# Mutations in a minibinder against an SgcJ/EcaC family oxidoreductase

The target, an SgcJ/EcaC family oxidoreductase from Actinomycetes, has the sequence: MVGLARSEAMTSCRSYAAQFAEDASYVIFMGDAMFGRAAIAQTHHEVFTRWQKGTRMAVKPVNVRMPNEFTVVVTTVGGIGTGDRIKFDKFQTFTLHRREGRWECVAFQNTEMSRRSKRAYRS

The starting minibinder, 63 residues long, has the sequence: MFYLDEDFKALLASLLSVFEGDDYYYEVEVDKDKKTLTIIRKPYDPDKPENDEEYTLPFTVEQ

The site is a largely nonpolar sheet surface flanked by helices and loops. The binder's helix lies across target V72, V74, F94, L96 and W103, while its strands and C-terminal loop follow target V59 to P67. Target R56, R65 and R98 offer positive charges. All structures and binding effects here are computed rather than measured, and may be mistaken. Residues belong to the binder unless assigned to the target.

## F8I/L12Y

F8I/L12Y is predicted to leave the starting design the better binder by far. Originally, F8 rests against target V72, L96 and W103, and L12 against target V74 and L96. The variant yields no reliable bound structure. A smaller, branched residue beside a bulky phenol may fit this nonpolar patch poorly, though their effects cannot be separated.

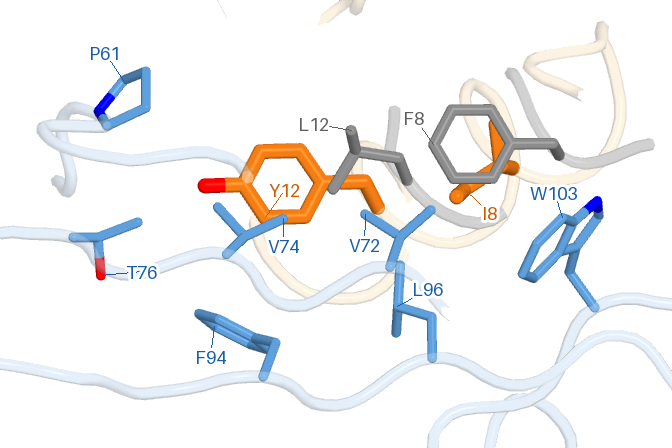
F8I/L12Y near target V72, V74, L96 and W103, with old side chains gray, new ones orange and target residues blue. These views use one predicted model apiece and draw its polar contacts as dashes; the description keeps to bonds found in a majority of the models.

## L15N/Q63W

When introduced into this binder, L15N/Q63W impairs predicted binding. N15 adds a hydrogen bond to target Q19 but loses the leucine's contact with target F20. W63 reaches target M66, N68 and E69, whereas the glutamine only grazes that loop. Placing an amide beside target F94 and C105 plausibly costs more than these gains repay.

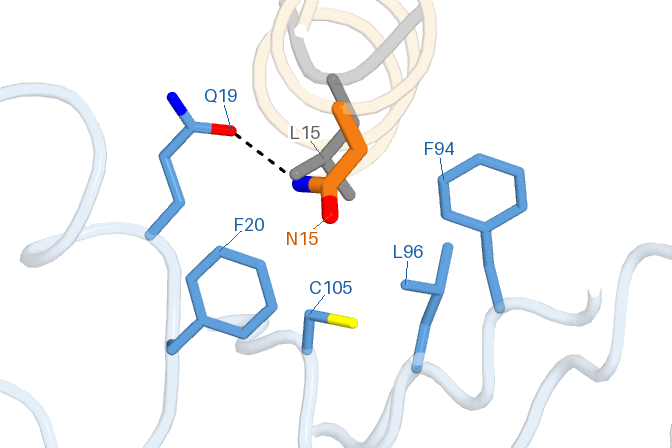
L15N beside target Q19, F20, F94 and C105.

## M1Y/Y24D

Engineered into the starting design, M1Y/Y24D roughly preserves predicted binding. Position 1 goes from marginal contact to nothing persistent. D24 forms a salt bridge with target R56, where the tyrosine has no stable partner. The added charge pair brings no evident net benefit, and the variant is set aside.

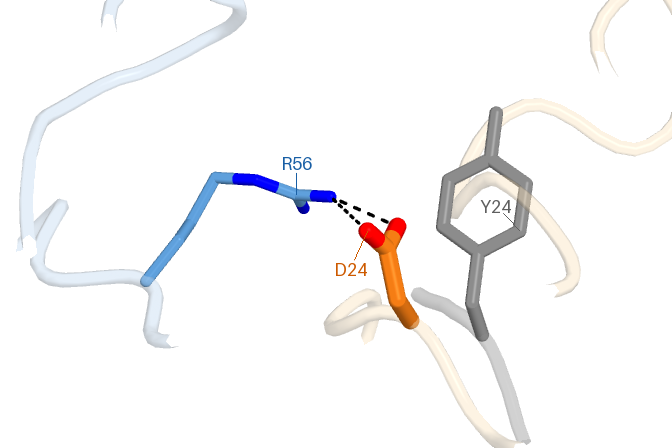
Y24D with target R56.

## Y3V/I39R

The next model, Y3V/I39R, appears to leave binding essentially unaffected. V3 loses target F70 but keeps target R98 and the backbone hydrogen bond to target W103, which needs no particular side chain. R39 preserves the isoleucine's contact with target P61 and adds a hydrogen bond to the backbone of target V59. Neither mutation is retained.

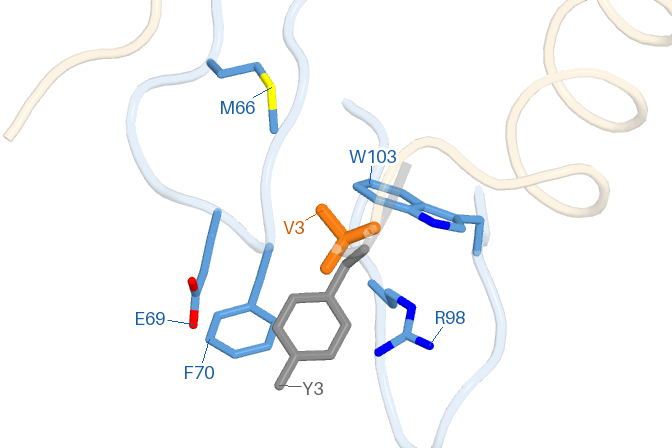
Y3V near target F70, R98 and W103.

## D5Y/F59M

With D5Y/F59M, the starting design is expected to be about matched. Y5 gives up the aspartate's salt bridge with target R98, which therefore seems dispensable. Replacing F59 with methionine moves its contact from target M66 to target V64, exchanging one nonpolar partner for another. The starting design stays.

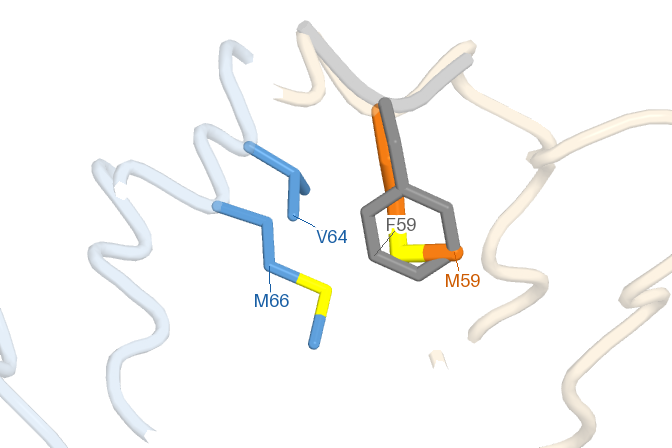
F59M with target V64 and M66.

## Y3W/D7Q

Introducing Y3W/D7Q has little effect on predicted binding. W3 trades target F70 for target E69 and keeps its other contacts. Q7, like the aspartate, hydrogen-bonds to the backbone of target W103, and it also touches target R102. A neutral polar group seems sufficient here, but the variant is not adopted.

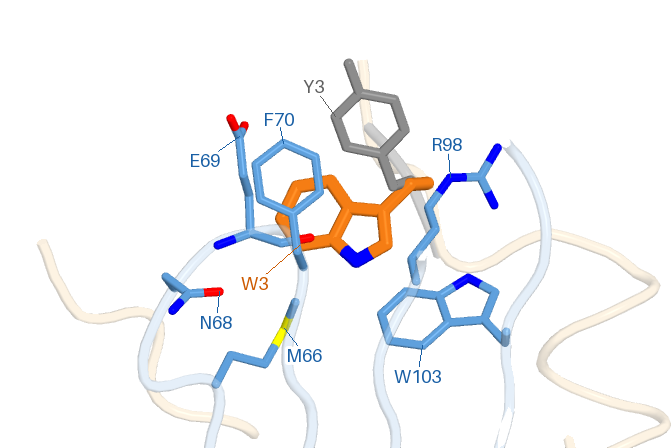
Y3W near target E69, F70, R98 and W103.

## F2N/E20A/D23E

Built into the starting design, F2N/E20A/D23E tightens predicted binding. Neither residue at position 2 holds a target contact. A20 loses the glutamate's salt bridge with target R56 and its backbone hydrogen bond with target M57. The longer E23, however, forms a bridge to target R56, which D23 only brushes. L16 and Y26 also gain contact with target V59. Relocating the acid may let the helix settle better, although no mutation is isolated. This variant becomes the best design so far.

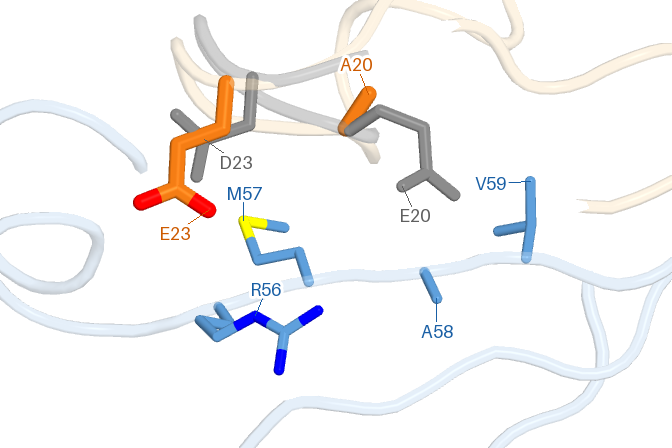
E20A/D23E near target R56, M57, A58 and V59.

## L15Y/F19Y

As modeled, L15Y/F19Y severely impairs binding. Y15 keeps the leucine's partners, adds target Y16 and L96, and hydrogen-bonds to the backbone of target Q19 and F20. Y19 hydrogen-bonds to target Y26 but loses the phenylalanine's contacts with target A58, V59 and Q92. Two enlarged side chains may crowd the surface around target F94, despite the new hydrogen bonds.

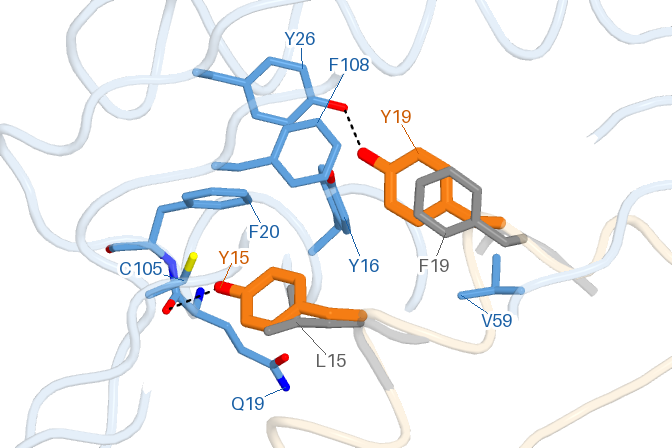
L15Y/F19Y among target Y16, Q19, F20, Y26, V59 and F108.

## L12K/E62S

If L12K/E62S is made, the best design so far is predicted to remain much the stronger binder. No dependable complex emerges. Lysine puts a charge where L12 meets the nonpolar target V74 and L96. Serine cannot reproduce the salt bridge from E62 to target R65, a residue that also lies against target P67. Either change could be responsible.

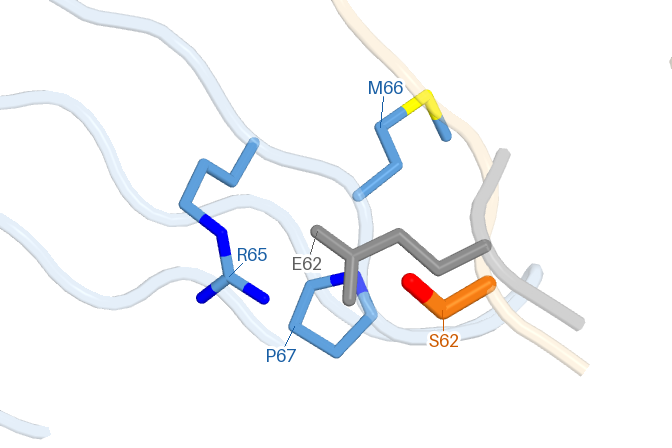
E62S beside target R65, M66 and P67.

## L4H/D22Q/Y55E

Introduced together, L4H/D22Q/Y55E sharply weakens predicted binding. H4 loses the leucine's hold on target M66 and W103, and E55 loses the tyrosine's hold on target K60 and P61. Position 22 has no lasting contact either way, while Y3 loses several. Polar replacements seem to release two separate nonpolar anchors, with no compensating salt bridge from E55 to target K60.

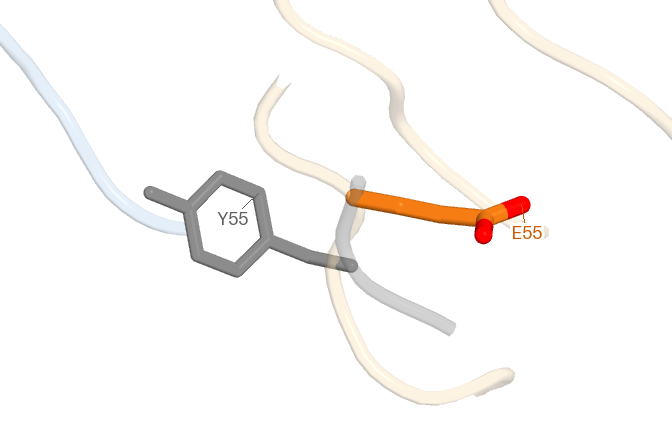
Y55E, with the old binder superimposed on the new pose and no target residue near enough to draw.

## D7E/F8Y

Engineered into the best design so far, D7E/F8Y greatly loosens predicted binding. E7 still touches target R102 and W103, but lacks the aspartate's salt bridge to the former and hydrogen bond to the latter. Y8 keeps the phenylalanine's partners, target V72, L96 and W103, while L4 leaves target W103. A hydroxyl forced into this nonpolar patch could disturb the neighboring loop.

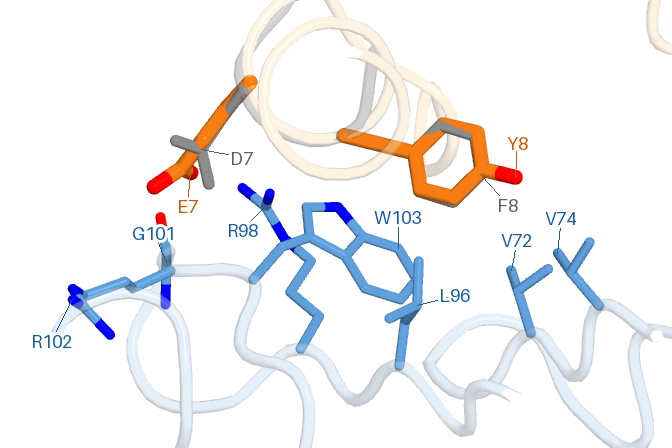
D7E/F8Y near target V72, L96, R102 and W103.

## Y3K/D7E

The model of Y3K/D7E shows binding about unchanged, and the variant is not kept. K3 maintains all the tyrosine's contacts, including target E69, F70 and R98. E7 again lacks the salt bridge to target R102 but keeps the hydrogen bond to the backbone of target W103. Since D7E is tolerated here, F8Y is the likelier cause of the preceding loss.

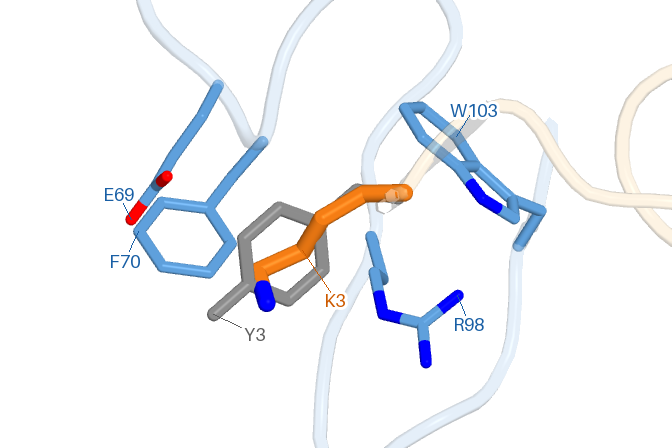
Y3K near target E69, F70, R98 and W103.

## Y55W/T60K

With Y55W/T60K, the best design so far is predicted to be outperformed. W55 lies against target K60 and P61, as the tyrosine does, and K60 skims target M66, as the threonine does. R41 gains contact with target A58. The broader indole may cover the target's proline and lysine chain more fully, though the contacts alone do not assign the credit. Both mutations are carried forward.

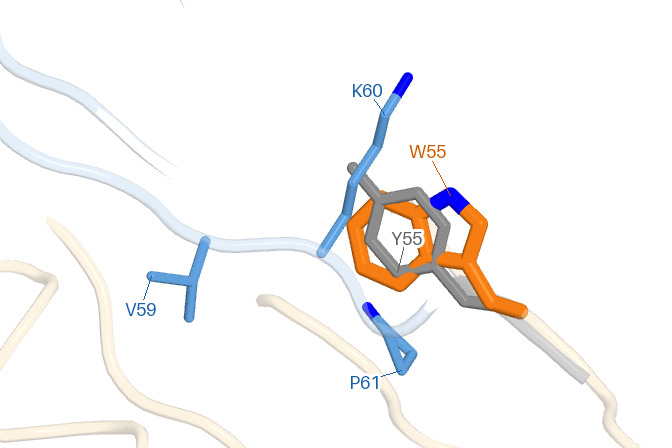
Y55W beside target V59, K60 and P61.

## L4E/W55Y/K60W

When introduced into this new binder, L4E/W55Y/K60W strongly impairs predicted binding. E4 abandons the leucine's partners, target M66 and W103, and Y3 loses its backbone hydrogen bond to target W103. Y55 keeps the tryptophan's partners, and W60 leans on target R65 instead of skimming target M66. Tyrosine serves adequately at position 55 in earlier designs, so suspicion falls mainly on the charge at position 4.

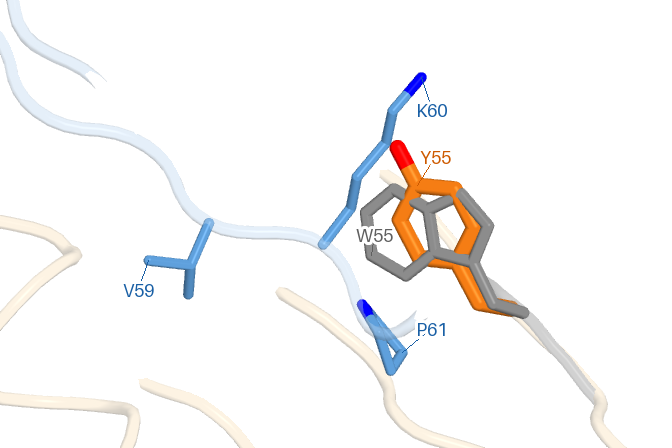
W55Y beside target V59, K60 and P61.

## D5P/F8Y

Built into the best design so far, D5P/F8Y loosens predicted binding considerably. Position 5 is peripheral before and after, and Y8 again retains the phenylalanine's partners. However, L4 detaches from target M66 and W103, and Y3 loses its backbone hydrogen bond. This repeats the pattern seen with F8Y, although proline may also restrict the loop.

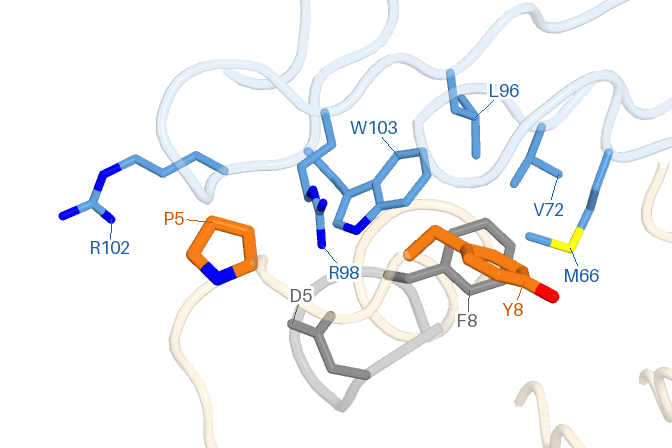
D5P/F8Y near target M66, V72, L96, R98 and W103.

## D5V/V18S

The variant modeled next, D5V/V18S, appears to impair binding severely. V5 contacts target M66, unlike the aspartate, while L4 loses both target M66 and W103, and Y3 its backbone hydrogen bond. S18 keeps target Y16 and hydrogen-bonds to target Q19, but loses the valine's contact with target H44. Since tyrosine is tolerated at position 5, any harm there may come from valine reshaping the loop. Reduced nonpolar cover at position 18 could also contribute.

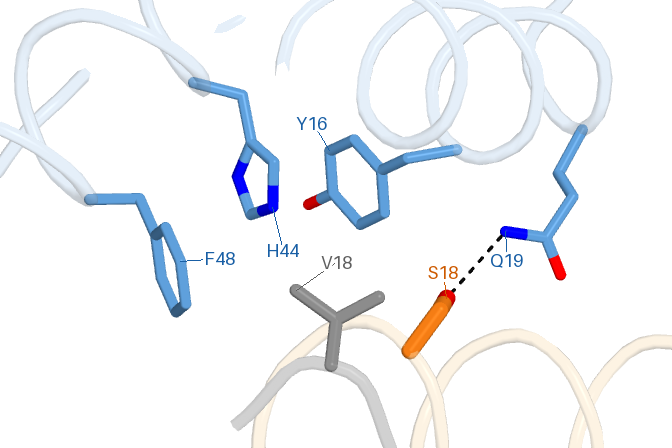
V18S among target Y16, Q19, H44 and F48.

## M1S/F19Q

If M1S/F19Q is made, the best design so far is predicted to be surpassed. Position 1 has no stable contact in either form. The binder's Q19 keeps target V59 and F108 but gives up the phenylalanine's contacts with target W51, A58 and F94. Elsewhere, Y3 regains target R98 and Y24 meets target A58. The contacts do not readily explain the gain, though a slimmer, flexible side chain may seat the helix more easily. Both mutations are retained.

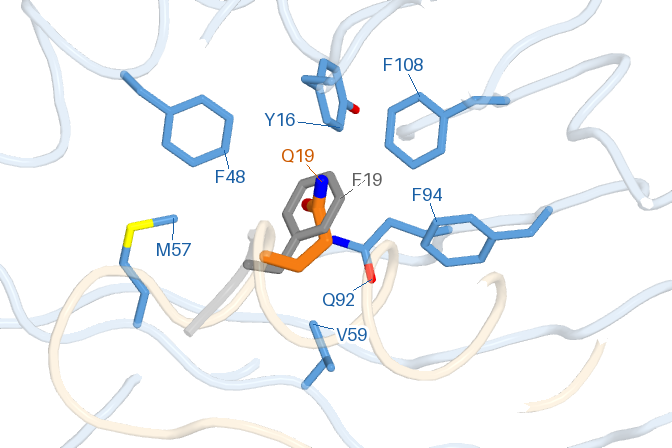
F19Q near target V59, F94 and F108.

## L16T/A20K

Introducing L16T/A20K greatly weakens predicted binding. T16 keeps target V59 but loses the leucine's contact with target F94. Whereas A20 hardly engages the target, K20 makes contacts and hydrogen bonds from target F48 to T55. The binder shifts, and L12 leaves target V74 and L96. The lysine's new interactions may come at the expense of the helix's nonpolar seat, already weakened by threonine.

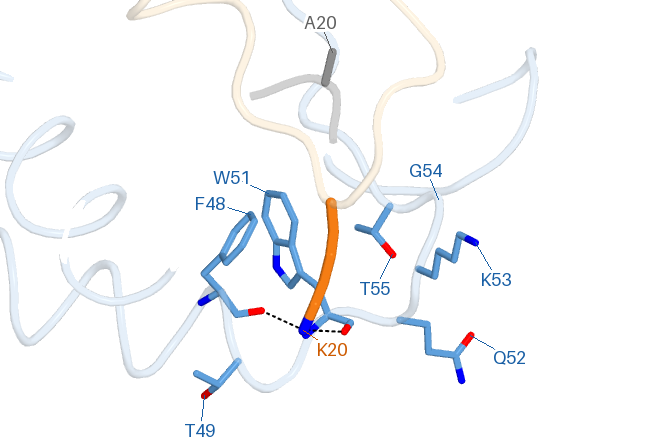
A20K near target F48, W51, K53, G54 and T55, with the old binder superimposed on the new pose.

## The resulting design

The best design overall carries M1S/F2N/F19Q/E20A/D23E/Y55W/T60K. It has a confidently modeled interface and is predicted to bind far better than the start.

Its sequence is: SNYLDEDFKALLASLLSVQAGDEYYYEVEVDKDKKTLTIIRKPYDPDKPENDEEWTLPFKVEQ

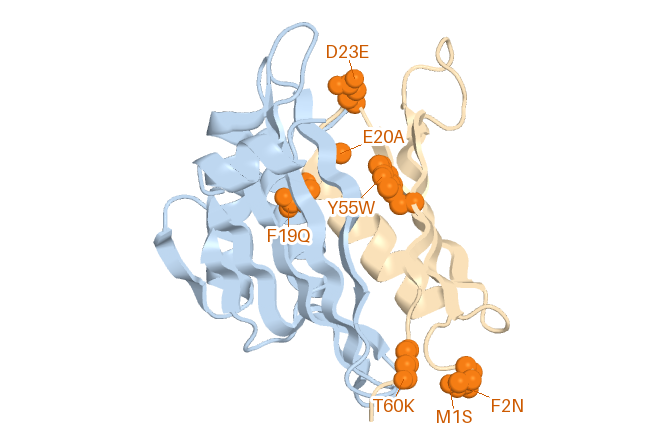
The final complex, with the target pale blue, the binder pale orange and side chains that differ from the start as orange spheres.

## What the target asks of a binder

Because the mutations come in groups, preferences at single positions remain inferences. The predictions favor a nonpolar face, with L4 against target M66 and W103, F8 and L12 over target V72, V74 and L96, and L15 and L16 around target F94. L11 and V18 extend this face. At its end, they favor glutamine at position 19, alanine at 20 and a glutamate at 23 that reaches target R56.

Along the other edge, the favored design has an aromatic residue at position 55, preferably tryptophan, against target K60 and P61. Nonpolar L37, L57 and F59 cover target V64 and M66, and E62 pairs with target R65. Position 3 accepts varied side chains, and position 7 accepts an acid or amide able to hydrogen-bond to the backbone of target W103.

The predictions disfavor polar or charged replacements on the nonpolar face, tyrosine at positions 8, 12 and 15, and changes that dislodge L4. In these models, extra contacts and hydrogen bonds do not make up for unseating the nonpolar anchors.